# Side-chain changes in a nanobody against a carboxypeptidase-like regulatory domain

The starting design was a 125-residue nanobody (VHH), set against one edge of a carboxypeptidase-like regulatory domain-containing protein from Nocardiopsaceae. All structures and shifts in binding described here were computed, not measured.

Target sequence: MTAITGTVYDSSGQPVEGVNIQWSSNEDPPVSSHERGSRTIDDGSYRLVLHRGSWDVHGTKDGTGTEVETVVLGADDAVVDLHFP

Starting nanobody: QVQLVESGGGSVQAGGSLRLSCVASGDTDSIKALGWFRQAPGKEREGVAALLRYDDYTYYADSVKGRFTVSLDNAKNTVYLQMNSLKPEDTALYYCAADLGDAFRLGARAGDYYWGQGTQVTVSA

Predicted starting complex, target first:
């Protein structure tokens, strides 16, 4: 299990609190996750703990979404920042 | 520090093949992840393939899966991208990237990795 951490930014480059983090497995067959949920805190940061492998990650808030970031997790934690258009 | 130099780009007709090379030098023993990105004119740079050196794990973007193969020759410190069944939409400047962490983001930005200067691939209809 390794972690994804990062910050969500709005279109002006400011951190955004309260963003719901969404994730899905890119493996075939898809890998299940026990992670129950992740949401950005007051500094705009979030954390997910996932199995090794490939994941798509994005954030949603107020009916809008960030771009989808693909990350390959090995033994080291990854930093994945997300941006609203 | 790490330096990367790509080669093997060129022009081919659709359906053709090319093999890109990326030679790493400097602190190459610290590299844990390698990958290939591409950027077409007017588009954002996108990751197309990644390799986690010590996990024996490879990743391919859906647009290239089944056509491209990434591999590493540790003795030569060289990562390759074998590109088969090339399509006009594969036309782009291709970049090699390396990271010291055992993870790889496909939406990387210019400061995220050690980068090569790029090699041009042009696929004509």
């Amino acid at each position: 299990m390794t972690a994804i951490t990062g910050t969500v930014y709005d279109s002006s480059g400011q951190p955004v609190e309260g963003v719901n983090i969404q994730w899905s497995s890119n493996e075939d067959p898809p890998v299940s996750s026990h992670e129950r949920g992740s949401r950005t805190i007051d500094d705009g940061s979030y954390r997910l703990v996932l199995h090794r492998g490939s994941w798509d990650v994005h954030g949603t808030k107020d009916g809008t979404g960030t771009e989808v970031e693909t990350v390959v997790l090995g033994a080291d934690d990854a930093v994945v920042d997300l941006h609203f258009p | 520090q790490v330096q990367l130099v790509e080669s093997g780009g060129g022009s081919v007709q659709a359906g053709g093949s090319l093999r890109l090379s990326c030679v790493a030098s400097g602190d190459t023993d610290s590299i844990k992840a390698l990958g290939w990105f591409r950027q077409a004119p007017g588009k954002e740079r996108e990751g197309v393939a990644a390799l986690l050196r010590y996990d024996d794990y490879t990743y391919y973007a859906d647009s290239v899966k089944g056509r491209f193969t990434v591999s590493l020759d540790n003795a030569k410190n060289t990562v390759y991208l074998q590109m088969n069944s090339l399509k006009p939409e594969d036309t782009a400047l291709y970049y090699c990237a390396a990271d010291l962490g055992d993870a790889f983001r496909l939406g990387a930005r210019a400061g995220d990795y050690y980068w090569g200067q790029g090699t041009q691939v042009t696929v004509s209809a």

Residues are numbered sequentially along each chain, without an antibody scheme. The binder's CDR3 paired backbone to backbone with the target's T70 and V72 strand positions and the following loop at G74 and A75. In CDR2, L52, Y57 and Y59 covered the target's V72. Two salt bridges joined binder K32 to target D76 and binder D55 to target R52.

Below, changed residues belong to the binder and their contact partners to the target. The starting design served as the first running best.

## F104->G and R105->K

F104 made a backbone hydrogen bond with V72, while R105 lay against V71 and V80 and bonded to the V79 backbone. The double mutant was predicted to bind far less avidly than the running best. No reliable pose emerged, perhaps because glycine made the paired stretch too flexible.

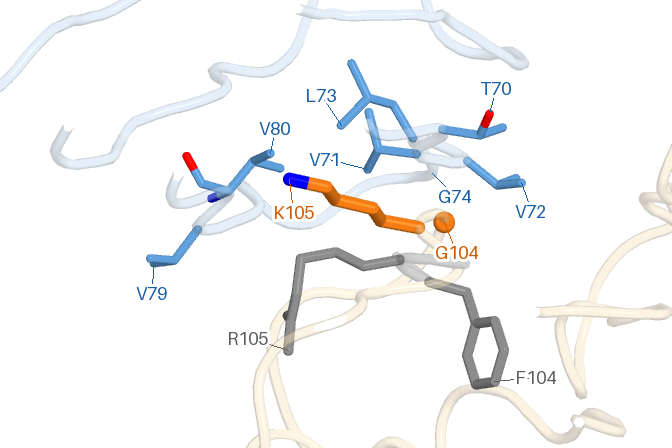
F104->G and R105->K overlaid on the earlier pose near target V71, V72 and V80, with old side chains gray, new ones orange and target residues blue. Here and below, any dashes link polar atoms that lie close in one sampled model; the text goes by what most predictions agree on, which may be fewer bonds.

## Y57->N and L106->F

Y57 hydrogen-bonded to E27 and the S54 backbone and covered G53 and V72, while L106 paired with T70. This variant was a comparable predicted hit, and the running best stayed. F106 kept the pairing, which needs only main-chain atoms. N57 made no lasting contact and the binder's D55 lost its salt bridge, so the contacts do not explain the tie.

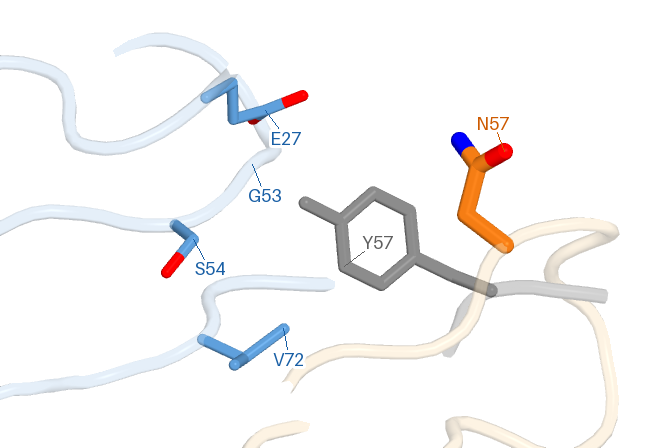
Y57->N beside target E27, G53, S54 and V72.

## F104->Y and L106->F

These positions paired with V72 and T70, respectively. Modelled binding was greatly diminished, with no dependable pose. Since F106 had been tolerated in the previous variant, the added hydroxyl at 104 was the likelier culprit.

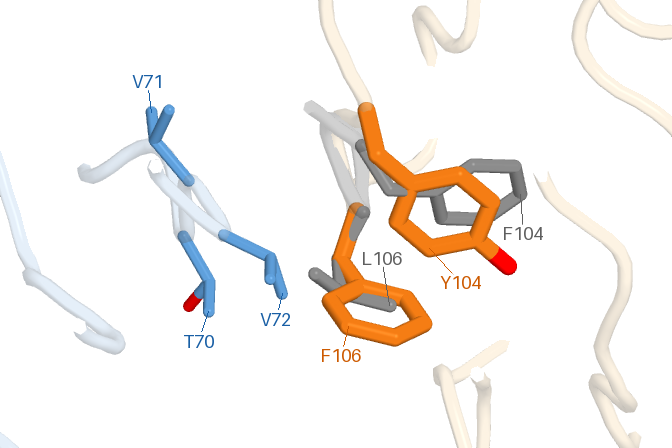
F104->Y and L106->F along target T70, V71 and V72.

## L100->K and A103->I

L100 only grazed D76, and A103 sat lightly against V72, G74, D76 and A78. Predicted affinity was far lower than for the running best, and the binder found no clear placement. Isoleucine may have been too bulky so close to the target.

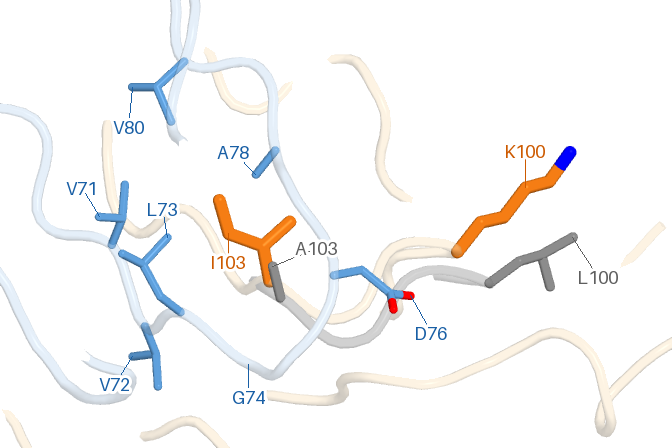
L100->K and A103->I near target V72, G74, D76 and A78.

## Y59->L, R105->Y and R109->K

Y59 rested on S54, T70 and V72, R105 on V71 and V80, and R109 hydrogen-bonded to H83. The changes sharply lowered the computed affinity. With three contact sites altered and no trustworthy pose, the cause could not be singled out.

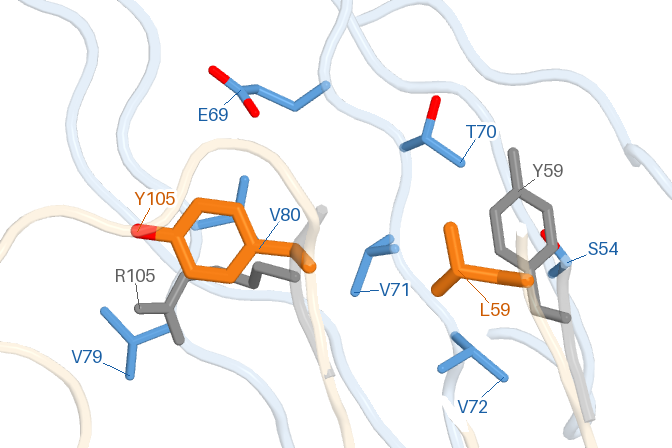
Y59->L and R105->Y near target S54, T70, V72 and V80.

## D55->R, Y57->N and R109->Y

D55 formed the salt bridge with R52, Y57 bonded to E27 and S54, and R109 to H83. Predicted binding was impaired. Y109 leaned on H83 and N57 made only glancing contacts. R55 reached G74 and A75 but placed a positive charge beside R52, a plausible source of repulsion. The binder's K32 also lost its bridge to D76.

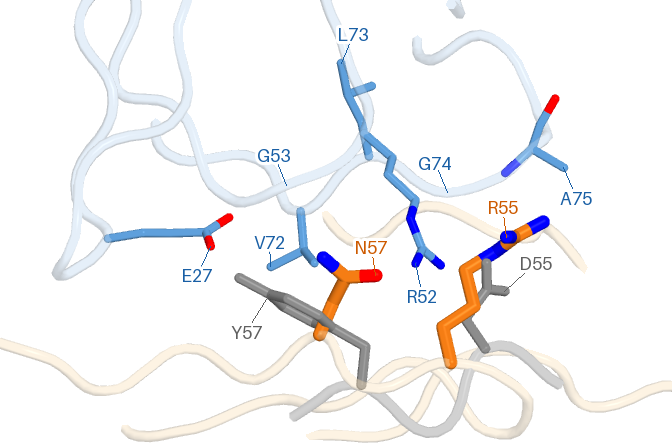
D55->R and Y57->N near target E27, R52, G74 and A75.

## Y59->F, L100->I and A103->P

Y59 covered S54, T70 and V72, whereas L100 and A103 merely brushed the region around D76. The mutant was expected to bind much less avidly, and its pose was uncertain. Proline may have distorted the paired backbone, though the lost tyrosine hydroxyl could also have mattered.

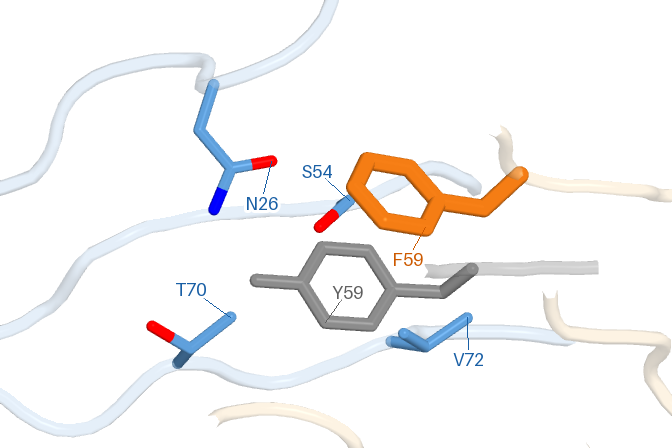
Y59->F beside target S54, T70 and V72.

## L52->T and L106->V

L52 lay against V72, and L106 both touched and paired with T70. The result was a much weaker predicted hit with no settled pose. Both replacements are shorter and branch near the backbone, so they may have covered the strand poorly.

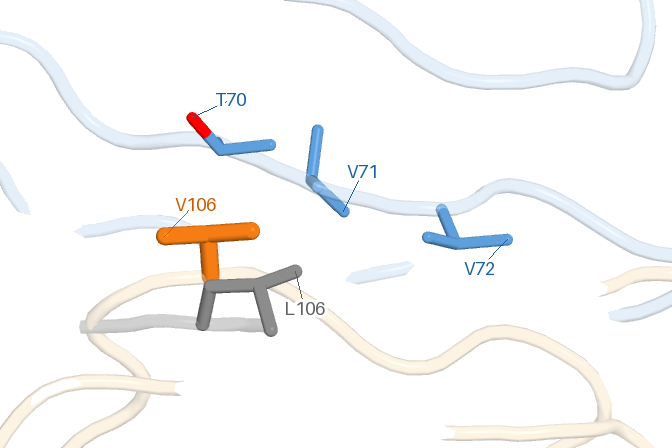
L106->V overlaid on the earlier pose beside target T70, V71 and V72.

## D55->E and D102->S

D55 bridged to R52, and D102 lay along G74, A75 and D76, bonding largely through its backbone. Modelled binding was enhanced, and this variant became the running best. E55 kept the bridge and, being one carbon longer, also reached G74 and hydrogen-bonded to the A75 backbone. S102 preserved the backbone bonds while removing a negative charge beside D76. Either change could have supplied the gain.

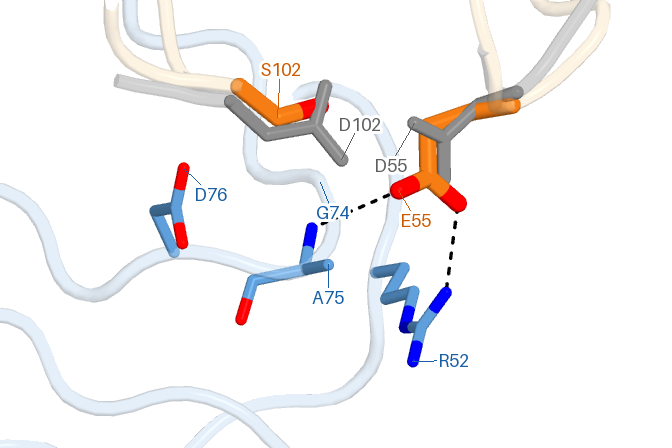
D55->E and D102->S with target R52, G74, A75 and D76.

## Y57->L, F104->Y and R109->D

Y57 bonded to E27 and S54, and F104 paired with V72. In the running best, R109 touched H83 and formed a salt bridge with E67. Predicted affinity was far lower, without a credible pose. Y104 was again a suspect, and aspartate at 109 could have repelled E67.

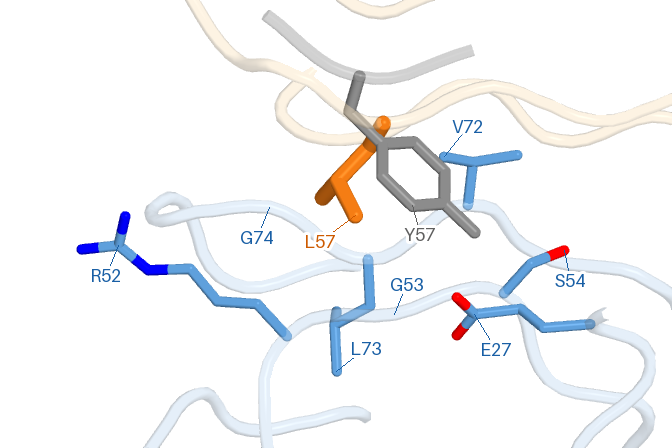
Y57->L near target E27, G53, S54 and V72.

## L100->D, G101->K and R105->P

L100 had no persistent contact, G101 skimmed D76, and R105 touched V71 and V80 and bonded to V79. Computed affinity was raised, and all three changes were carried forward. D100 stayed clear of the target, while K101 settled against the acidic D76. P105 gave up the V79 bond but kept both valine contacts, and the binder's S102 gained a backbone pairing with D76. Charge complementarity and a stiffer loop may both have helped.

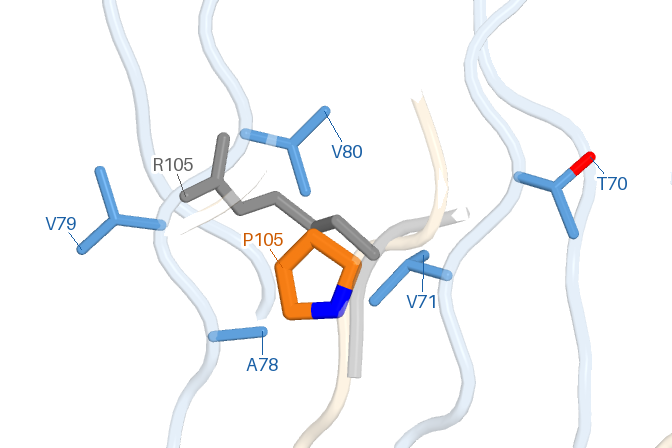
R105->P beside target V71, V79 and V80.

## L52->A and G107->D

L52 covered V72, and G107 lightly met E69 and T70. Predicted binding was severely impaired, leaving no well-defined pose. Alanine probably removed useful hydrophobic cover, and aspartate may have brought unwelcome bulk and charge near E69.

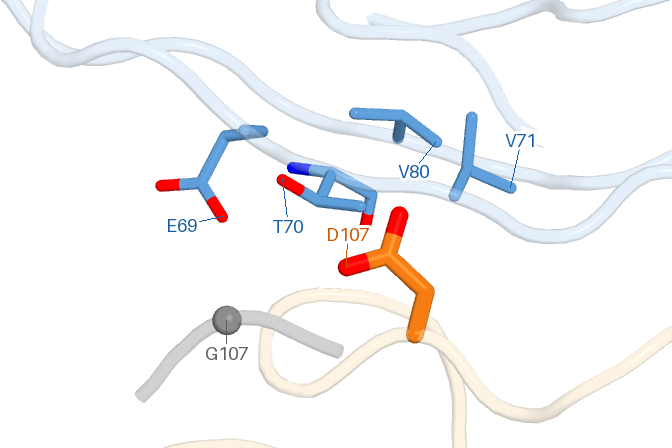
G107->D overlaid on the earlier pose near target E69 and T70.

## E55->G and Y59->I

E55 engaged R52, G74 and A75, and Y59 rested on S54, T70 and V72. The mutant was predicted to bind far less avidly than the running best. I59 kept those contacts and added V71, but G55 held nothing, and the binder's Y57 lost its bonds to E27 and S54. The loss of this polar network was a likely cause.

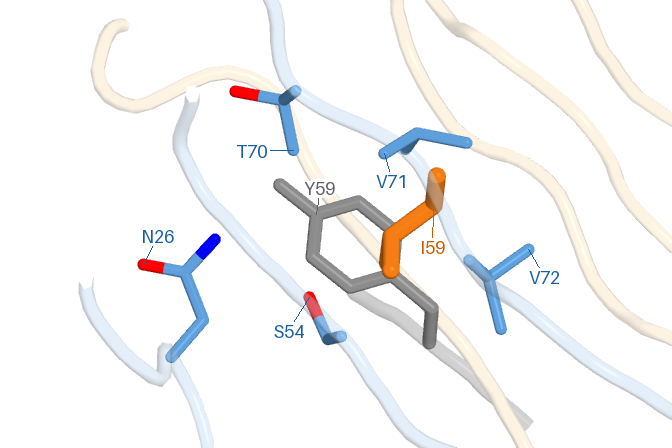
Y59->I against target S54, T70, V71 and V72.

## Y57->D and P105->E

Y57 bonded to E27 and S54, while P105 sat on V71 and V80. This binder was a far weaker hit in the model and could not be placed with confidence. Both new acids plausibly fitted badly, one facing E27 and the other a hydrophobic patch.

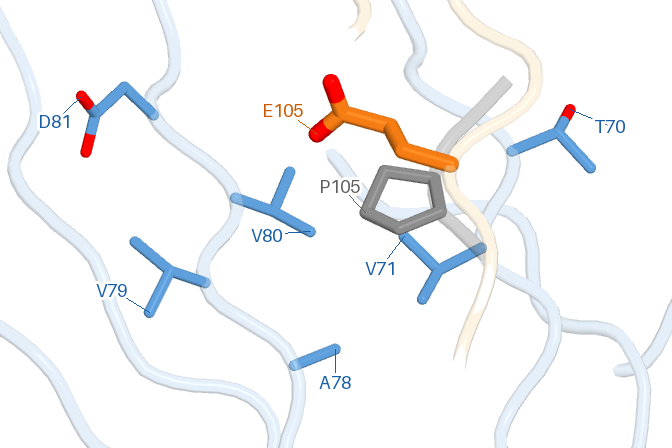
P105->E near target V71, V80 and D81.

## S102->H and A103->D

S102 paired with the backbone from G74 to D76, and A103 nestled against A78. Expected binding was strongly diminished, and no convincing pose formed. Aspartate may have been a poor match for a tight spot near the acidic D76 and D77, though histidine was not tested alone.

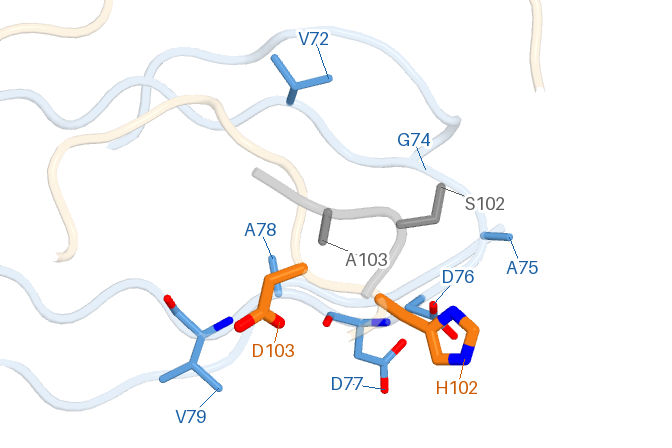
S102->H and A103->D overlaid on the earlier pose near target G74, D76, D77 and A78.

## D99->S and A110->S

Neither D99 nor A110 made a sustained contact with the target. Predicted affinity was higher, and the variant became the running best. S99 remained out of contact and S110 only brushed E69, so the contacts do not account for the gain. Shedding a negative charge near an acidic target might have contributed.

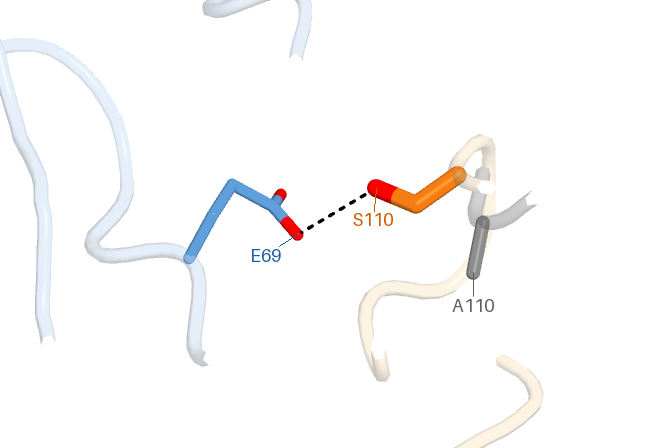
A110->S beside target E69.

## Y57->F and S102->Y

Y57 hydrogen-bonded to E27 and S54, and S102 paired with G74, A75 and D76. Modelled affinity was lowered. F57 still lay on the target but, lacking the hydroxyl, made neither bond. Y102 kept the backbone pairing, yet the binder's K32 lost D76 and its E55 lost its bond to A75, suggesting that the large ring crowded its neighbours.

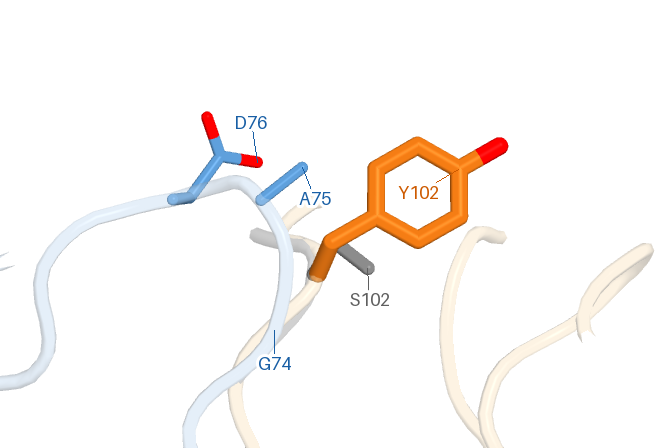
S102->Y along target G74, A75 and D76.

## The resulting design

The overall best carried D55->E, D99->S, L100->D, G101->K, D102->S, R105->P and A110->S. It was predicted to bind far better than the starting design, with a confidently modelled interface.

Final nanobody: QVQLVESGGGSVQAGGSLRLSCVASGDTDSIKALGWFRQAPGKEREGVAALLRYEDYTYYADSVKGRFTVSLDNAKNTVYLQMNSLKPEDTALYYCAASDKSAFPLGARSGDYYWGQGTQVTVSA

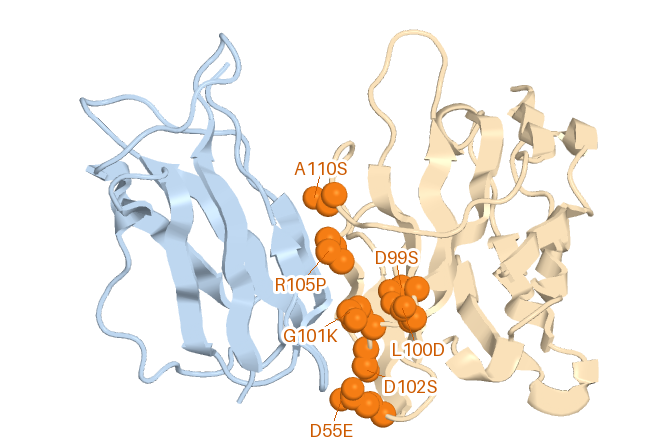
The final complex, with the target pale blue, the binder pale orange and the side chains that differ from the start as orange spheres.

## What this target wants from a binder

The predictions favor a CDR3 that pairs with the target's backbone from T70 to D76 through binder positions 102, 104 and 106. They prefer a small, neutral residue at 102, alanine at 103 and phenylalanine at 104, with leucine or possibly phenylalanine at 106. Proline at 105 suits the target's V71 and V80. In CDR2, they favor L52, Y57 and Y59 over the target's V72, although one variant tolerated losing Y57.

Around this core, the favored charges complement the target: glutamate at 55 for R52, lysines at 32 and 101 near D76, and arginine at 109 near H83 and E67.

The predictions argue against a positive charge facing the target's R52, new acids facing its E27, E67 or E69, extra bulk at binder 102 or 103, and shorter side chains at binder 52. Because changes always came in groups, each single-position preference remains an inference.